Designing a minibinder against a cation efflux protein domain

How does a small protein hold on to a surface that is oily in some places, charged in others, and edged with exposed backbone? Covering nonpolar side chains is generally favorable, but each polar group taken away from water needs a new partner. That is the problem posed by our target, a cation efflux protein cytoplasmic domain-containing protein from the malvids, at a site made of helix, strands and loops.

The target sequence is: MMDLQESLKESVAHNSNIYVEESDIEAIVHNIFSSKFPQKMVVERITPHLLQGKILLEIEVSMPPDTLIRDAMKVAEAAEKEILKAASNIFQVSLHLRLGRPLP

We start from this 89-residue minibinder: SEEEEIRELVRSLFDDEVDRMSIGEFDARLDRRLRRIFSDSEPGSPSALELFRRELSKRFLVEVFAGSGSIEGLRDRAVRALRRFLRRR

The predicted pose of the binder on its target:
């Protein structure tokens, strides 16, 4: 029996592009972050904007305060690329770093 | 001139070594500079400072670095955003 989680794992593993329903966005984002960016950032907020069957995705994250800015930008850019690769109907990802909020 | 003052502020926030700073260090730099701006101009509410700081964190640090790839591009985007914010005062 194949479920959404297993289908997403196969999609990420094969770098295949799938059409993503708005209700599945949080699961896809969390699966990508947990599998390809373990312990790199905490997702604080996900805001999808549906525009004629395409999605603009805003994601607010936090990272450890001792993270270098150049490393934070590399992780953010890589995460943006992975989300765009995994979902054919997400046309833009805007990943925002929350300042002034230390991780626990 | 006002334009030169904005560009000088941006250069002091985003110097040539900013990408080697930690997030915490940059946050502290930003806080010190913003406190100076608001305390020097007029008695302002803490909410105005907090709104500007929050807007900067949502737009500049990640979006500007990810989109520009260069320090000059980062500075140009920051100048536009600061000019926009200061004009609303």
């Amino acid at each position: 029996m194949m479920d959404l989680q297993e289908s997403l794992k196969e999609s990420v593993a094969h770098n295949s592009n799938i059409y993503v329903e708005e209700s599945d966005i949080e699961a896809i984002v969390h699966n990508i972050f947990s599998s390809k960016f373990p312990q790199k950032m905490v997702v604080e907020r996900i805001t999808p904007h549906l525009l004629q069957g395409k999605i603009l995705l805003e994601i607010e994250v936090s990272m450890p305060p001792d993270t270098l800015i150049r490393d934070a930008m590399k992780v953010a850019e890589a995460a943006e690329k992975e989300i765009l690769k995994a979902a054919s109907n997400i046309f833009q990802v805007s990943l925002h770093l929350r300042l002034g909020r230390p991780l626990p | 001139s006002e334009e030169e003052e904005i560009r000088e502020l941006v250069r002091s926030l985003f110097d040539d070594e900013v990408d080697r700073m930690s997030i915490g260090e940059f946050d502290a730099r930003l806080d010190r500079r913003l406190r100076r701006i608001f305390s020097d101009s007029e008695p302002g509410s803490p909410s105005a400072l907090e709104l500007f700081r929050r807007e900067l964190s949502k737009r500049f640090l990640v979006e500007v670095f990810a989109g520009s790839g260069s320090i000059e591009g980062l500075r140009d985007r920051a100048v536009r955003a600061l000019r926009r914010f200061l004009r609303r005062r």

Every structure and outcome here is computed, with binding judged from predicted complexes and never measured. At each step a script edits the best design so far, which we call the parent, and the variant takes its place only if it is a better predicted binder. Edits are always in the binder.

Step 1. We begin with Ser22Val and Ile23Leu, and the variant is far less likely to bind, by the model. In the parent, loop residue Ser22 hydrogen-bonds to the backbone of target Pro65, while Ile23, in helix 2, nestles against target Met63, Pro65, Thr67 and Leu97. The variant cannot be placed reliably. Valine lacks the hydroxyl and leucine branches differently, so either could spoil the fit.

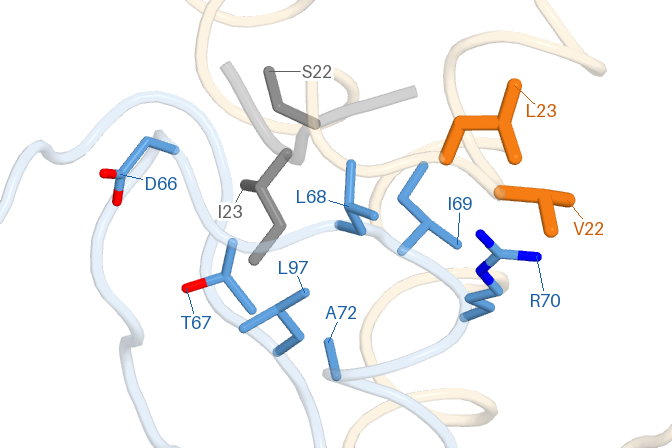
Ile23Leu and Ser22Val are laid onto the parent's pose, with old side chains gray, new ones orange, and target residues, including Asp66, Thr67 and Leu97, blue. Only one of the repeated predictions is pictured each time, with dashes for its possible hydrogen bonds; only those that persist from model to model count as bonds in the text.

Step 2. Asp19Met with Ser22Met gives a far poorer predicted binder. The parent's Asp19, also in the loop, lies against target Arg70 and pairs with its backbone. With no trustworthy pose for the variant, we can only infer that two long nonpolar side chains suit this polar edge badly.

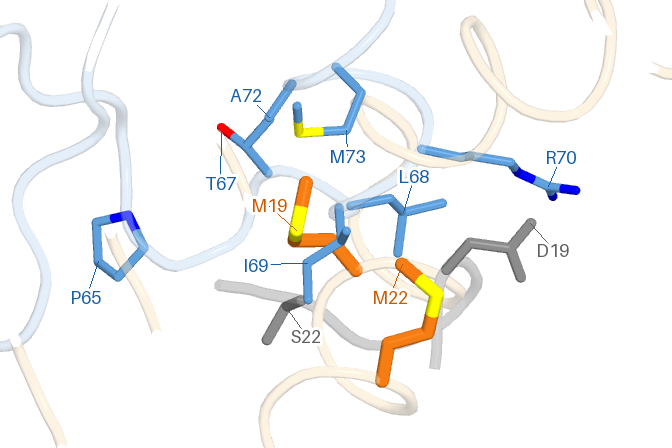
Ser22Met and Asp19Met are laid onto the parent's pose near target Pro65, Thr67 and Arg70.

Step 3. Ser22Val and Ile23Leu return with Val62Ile, and the model finds binding far less likely. Val62, in the parent's helix 4, rests on target His96 and Leu97. Again no dependable complex emerges, so the extra carbon at position 62 does not rescue the pair from step 1.

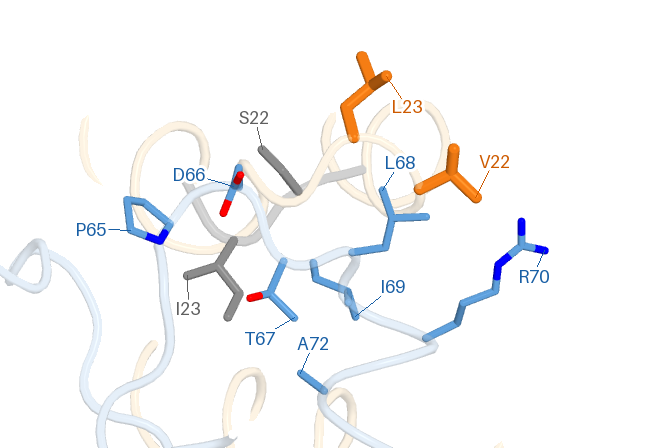
Ile23Leu and Ser22Val are overlaid on the parent's pose beside target Pro65, Asp66 and Thr67.

Step 4. Arg20Leu and Asp27Pro make a poorer predicted binder. Leucine removes a positive charge near target Arg70, but only grazes that residue and Leu68. In helix 2, proline trades Asp27's hydrogen bond to the backbone of target Gly100 for contact with Leu99. The lost bond, or proline's strain on a helix, may outweigh any relief from repulsion.

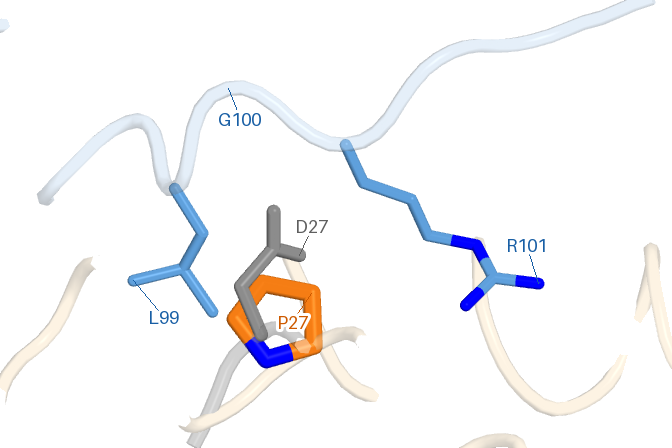
Asp27Pro is shown with target Leu99, Gly100 and Arg101.

Step 5. With Val18Ala and Phe26Asp, the design is far less likely to bind, by the model. The parent's loop residue Val18 merely brushes target Ile69, whereas Phe26, in helix 2, lies against both Ile69 and Leu99. The variant's placement is uncertain. Putting a carboxylate between two oily side chains is the likelier cause, though the edits are not separated.

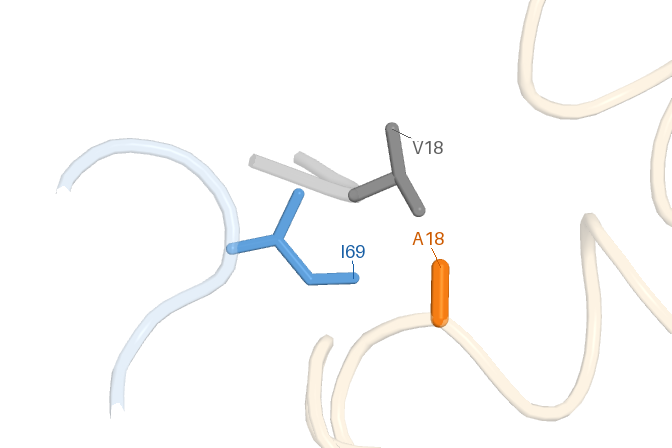
Val18Ala is laid onto the parent's pose next to target Ile69.

Step 6. Val18Lys, Phe26Met and Val62Tyr together yield a far poorer predicted binder. There is no credible new pose to read. In the parent's arrangement, these edits would put a charge near target Ile69, remove the ring between Ile69 and Leu99, and add bulk at His96 and Leu97. Any of them could be responsible.

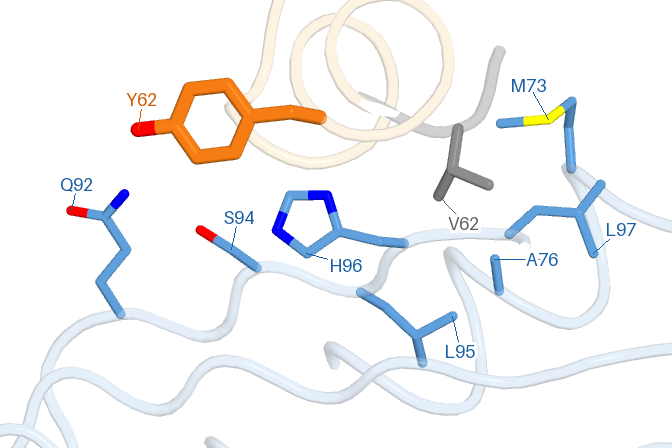
Val62Tyr is overlaid on the parent's pose near target Leu95, His96 and Leu97.

Step 7. Leu61Val and Val62Ala leave the design about as likely to bind, by the model, so the parent stays. In helix 4, position 61 moves from target Leu97 and Leu99 to His96 and Leu97, and Ala62 gives up valine's contacts. The smaller Val61 appears to take over what Val62 was covering.

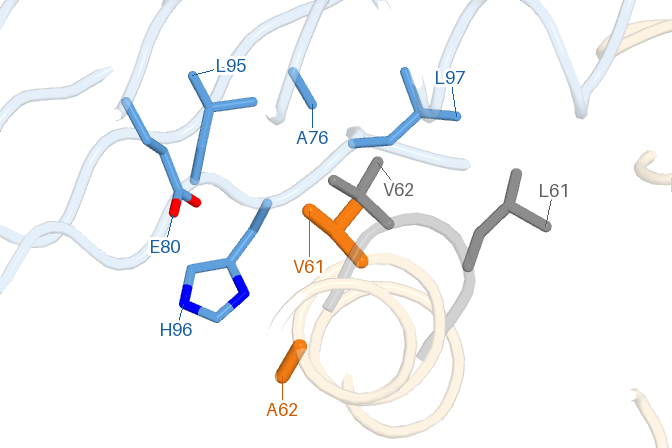
Leu61Val and Val62Ala appear by target His96 and Leu97, with the parent laid onto the new pose.

Step 8. Ser22Thr with Ser68Arg is neither a better nor a poorer predicted binder, and is not kept. Threonine preserves the hydrogen bond to target Pro65 and the contact with Asp66, and adds Thr67. The binder's loop position 68, previously unengaged, forms a salt bridge with target Glu80. Added contacts do not guarantee a gain.

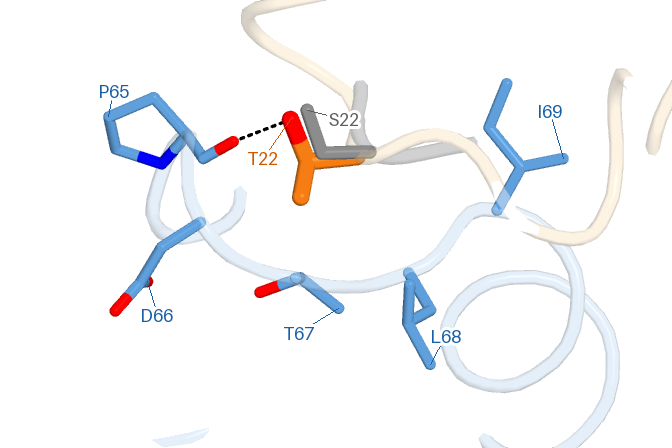
Ser22Thr is shown with target Pro65, Asp66 and Thr67.

Step 9. Ile23Met, Phe26Asn and Lys58Pro make binding far less likely, by the model. The parent's Ile23 and Phe26 cover nonpolar target residues, including Met63, Ile69 and Leu99, while its loop residue Lys58 just skims target Glu60 and His96. The variant finds no convincing position. Disturbed hydrophobic packing is a plausible reason, although proline may also distort the loop.

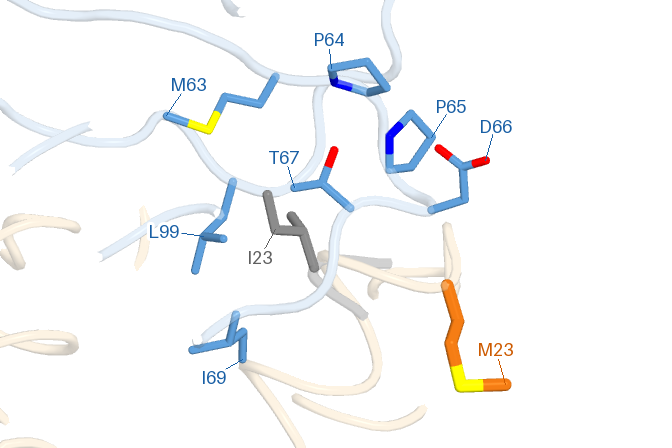
Ile23Met is laid onto the parent's pose among target Met63, Pro65 and Thr67.

Step 10. Ser22Ala and Leu30His produce a poorer predicted binder. Alanine still touches target Asp66 but loses the hydrogen bond to Pro65. In helix 2, histidine loses Leu30's faint contact with target Leu99. This fits a useful role for the hydroxyl at position 22, without isolating it.

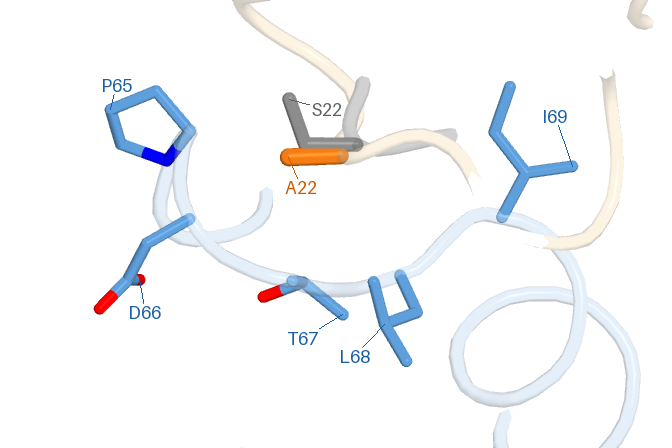
Ser22Ala is shown beside target Pro65 and Asp66.

Step 11. Arg53Lys and Lys58Arg give a better predicted binder, which becomes the parent. Both positions made only glancing contacts before. Now Lys53, in helix 3, lies on target Leu99, and Arg58 on target His96. The binder's Glu50 also gains a hydrogen bond to the backbone of target Arg101, although its Arg54 approaches the like charge of target Arg45. Neither edit alters charge, so shape and reach probably explain the gain.

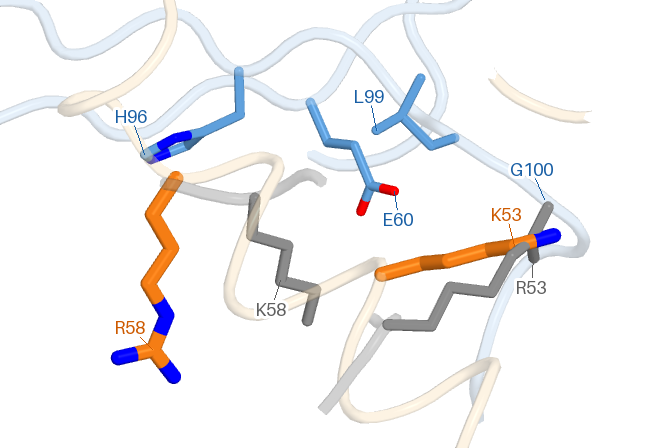
Lys58Arg and Arg53Lys are shown with target Glu60, His96, Leu99 and Gly100.

Step 12. After Ser22Thr, Ser57Ala and Leu82Tyr, the model finds the design less likely to bind. In this parent, Ser57 of helix 3 hydrogen-bonds to the backbone of target Leu97 and Leu99. Alanine loses those bonds, and the link from binder Glu50 to target Arg101 goes too. Thr22 behaves as in step 8, and position 82, in helix 5, stays off the interface, so suspicion falls mainly on Ser57Ala.

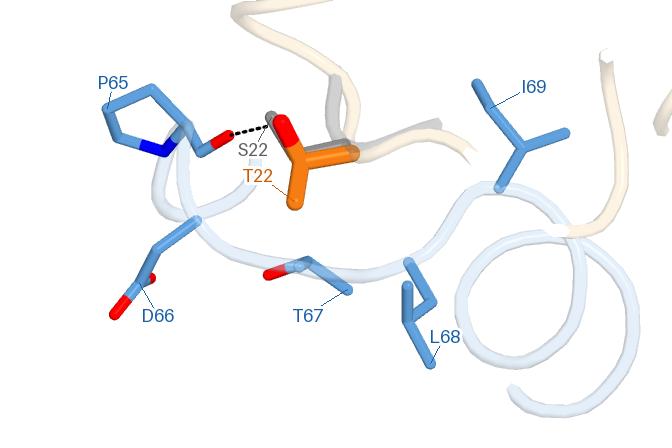
Ser22Thr appears alongside target Pro65, Asp66 and Thr67.

Step 13. Arg58His with Arg59Tyr is about as good a predicted binder as the parent, which stays. His58 keeps the contact with target His96 and adds a hydrogen bond to it, while Tyr59 loses a marginal touch on the same residue. This binder loop apparently does not depend on its two arginines.

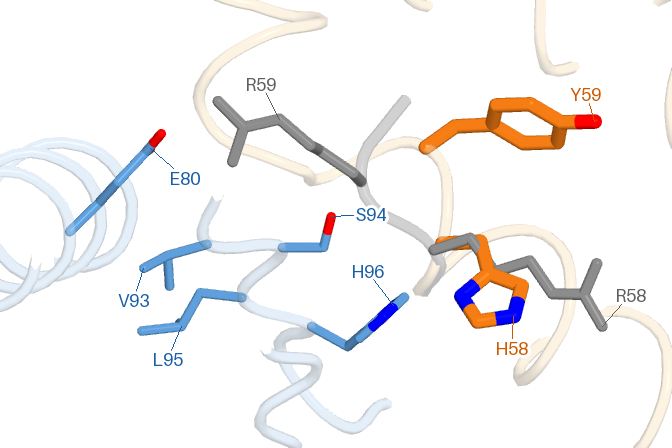
Arg58His and Arg59Tyr are shown near target Ser94, Leu95 and His96.

Step 14. Lys53Leu and Ala66Val make the design less likely to bind, by the model. Val66, in helix 4, gains contacts with target Ala76, Leu95 and His96, but the whole binder shifts. Position 53 leaves target Leu99, and binder Glu50 loses its bond to target Arg101. The new packing seems not to repay what the shift costs.

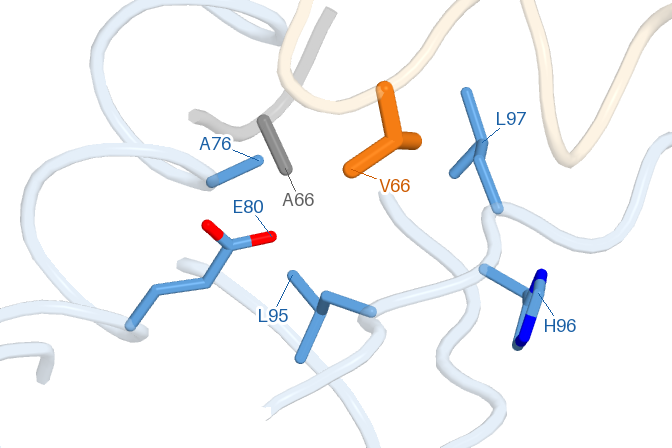
Ala66Val appears by target Ala76, Leu95 and His96, with the parent laid onto the new pose.

Step 15. Met21Tyr, Glu50Asp and Arg58Pro result in a poorer predicted binder. Loop residue Tyr21 keeps the backbone pairing with target Ile69. In helix 3, Asp50 forms a salt bridge with target Arg101 in place of glutamate's bond to its backbone. Pro58 still touches target His96, but neighboring binder Ser57 loses its bond to target Leu97, perhaps because proline constrains the chain.

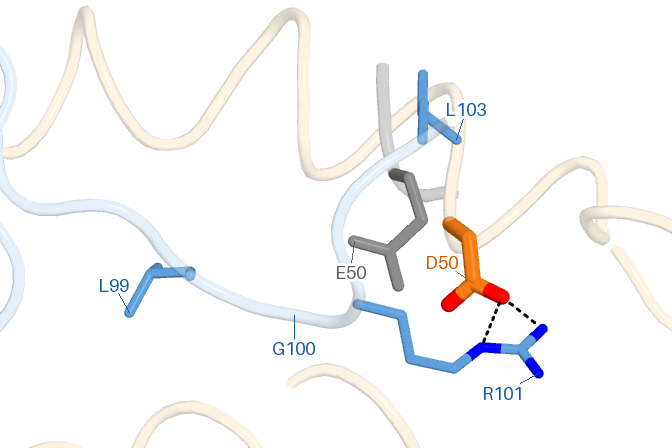
Glu50Asp is shown with target Leu99, Arg101 and Leu103.

Step 16. Phe26Glu and Phe65Val leave the design far less likely to bind, by the model. The parent's Phe26 covers target Ile69 and Leu99, and its Phe65, in helix 4, rests on target Met73. Without these rings the binder has no reliable placement. As in step 5, an acid facing nonpolar side chains is a likely penalty.

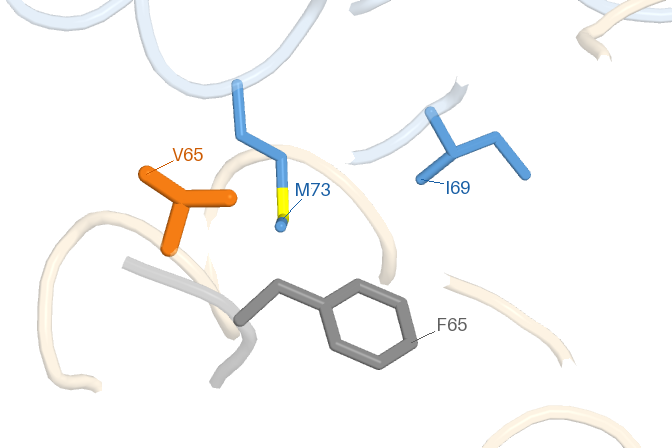
Phe65Val is laid onto the parent's pose beside target Ile69 and Met73.

Step 17. Glu50Asp, Val64Leu and Phe65Arg make binding more likely, by the model, and all are carried forward. Asp50 forms its salt bridge with target Arg101 and also touches Leu103. Leu64 reaches target Met73, which valine did not. Arg65 keeps the contact with Met73 and pairs with target Glu80, as suits a long carbon chain with a charged tip. Since Glu50Asp also appears in step 15, it is no guarantee of a gain, and the credit belongs to the set.

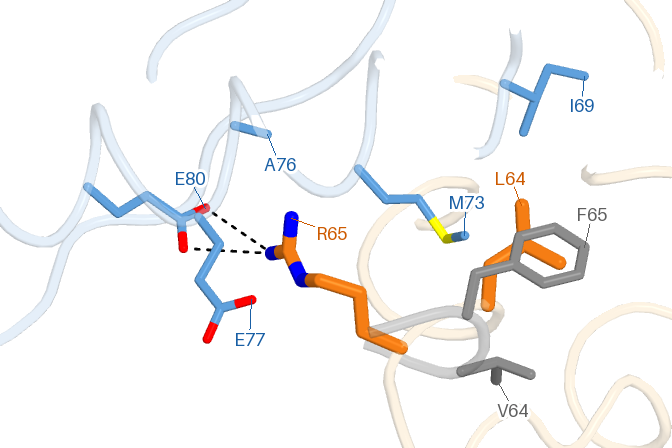
Phe65Arg and Val64Leu are shown with target Met73, Glu77 and Glu80.

Step 18. Phe60Tyr with Leu61Phe is a poorer predicted binder. In helix 4, Tyr60 keeps target Ile69 but lets go of Leu97 and Leu99, while the larger Phe61 adds target Ala76 and His96. Polar contacts rearrange too: binder Arg54 gains a salt bridge to target Glu60, but binder Ser57 loses its bond to target Leu99. The added bulk may loosen the fit around that leucine.

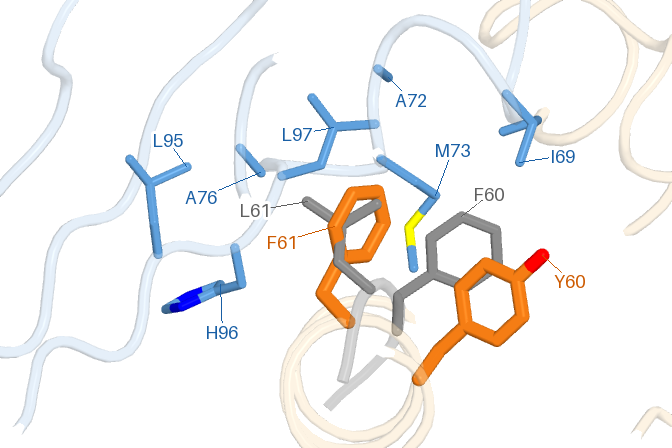
Leu61Phe and Phe60Tyr are shown among target Ile69, Ala76, His96 and Leu97.

Step 19. With Asp19Glu and Val62Glu, the design is more likely to bind, by the model, and replaces the parent. Glu19 retains the backbone pairing and packing with target Arg70 and reaches Met73, but loses aspartate's salt bridge to Arg70. Position 62, unengaged in the parent, now grazes target Ser94, and binder Arg58 loses a backbone hydrogen bond to target His96. Glutamate's reach may help, but the contacts do not clearly explain the gain.

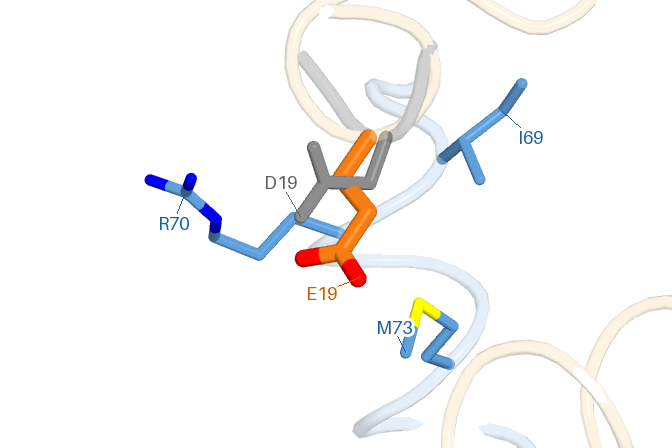
Asp19Glu is shown with target Ile69, Arg70 and Met73.

The best design overall comes from step 19 and carries Asp19Glu, Glu50Asp, Arg53Lys, Lys58Arg, Val62Glu, Val64Leu and Phe65Arg. It is a far better predicted binder than the starting design, and its interface is modelled with confidence.

Its sequence is: SEEEEIRELVRSLFDDEVERMSIGEFDARLDRRLRRIFSDSEPGSPSALDLFKRELSRRFLEELRAGSGSIEGLRDRAVRALRRFLRRR

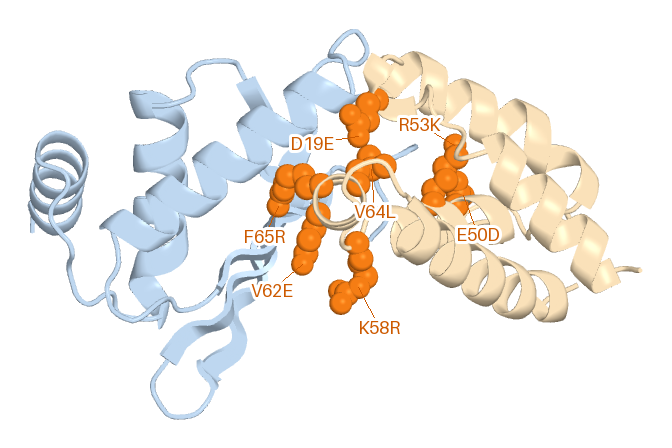
The whole final complex is shown with the target pale blue, the binder pale orange, and side chains that differ from the start as orange spheres.

So what does this target want? The predictions favor partners for its exposed backbone. Binder positions 19, 21, 23 and 24 pair their main chain with the target stretch from Pro65 to Arg70. Small hydroxyl side chains add to this, with serine or threonine at 22 for target Pro65, and serine at 57 for target Leu97 and Leu99.

In the middle, they favor a well-fitted hydrophobic surface. The binder's Ile23, Phe26, Phe60, Leu61 and Leu64 together cover target Met63, Ile69, Met73, Leu97 and Leu99. Around it, they favor charged side chains that pack or find an opposite charge: Glu19 on target Arg70 and Met73, Asp50 with target Arg101, Lys53 on target Leu99, and Arg65 across target Met73 to Glu80. Binder Arg58 ends up paired with target Glu58, though histidine is tolerated there in an earlier parent.

Because the edits always come in groups, the warnings are inferences. The predictions argue against polar or acidic residues at 26, reshaping Ile23, removing the hydroxyls at 22 and 57, proline at 27 or 58, and enlarging 60 and 61 together. They favor refining the rim while keeping the hydrophobic center and its flanking hydrogen bonds in place.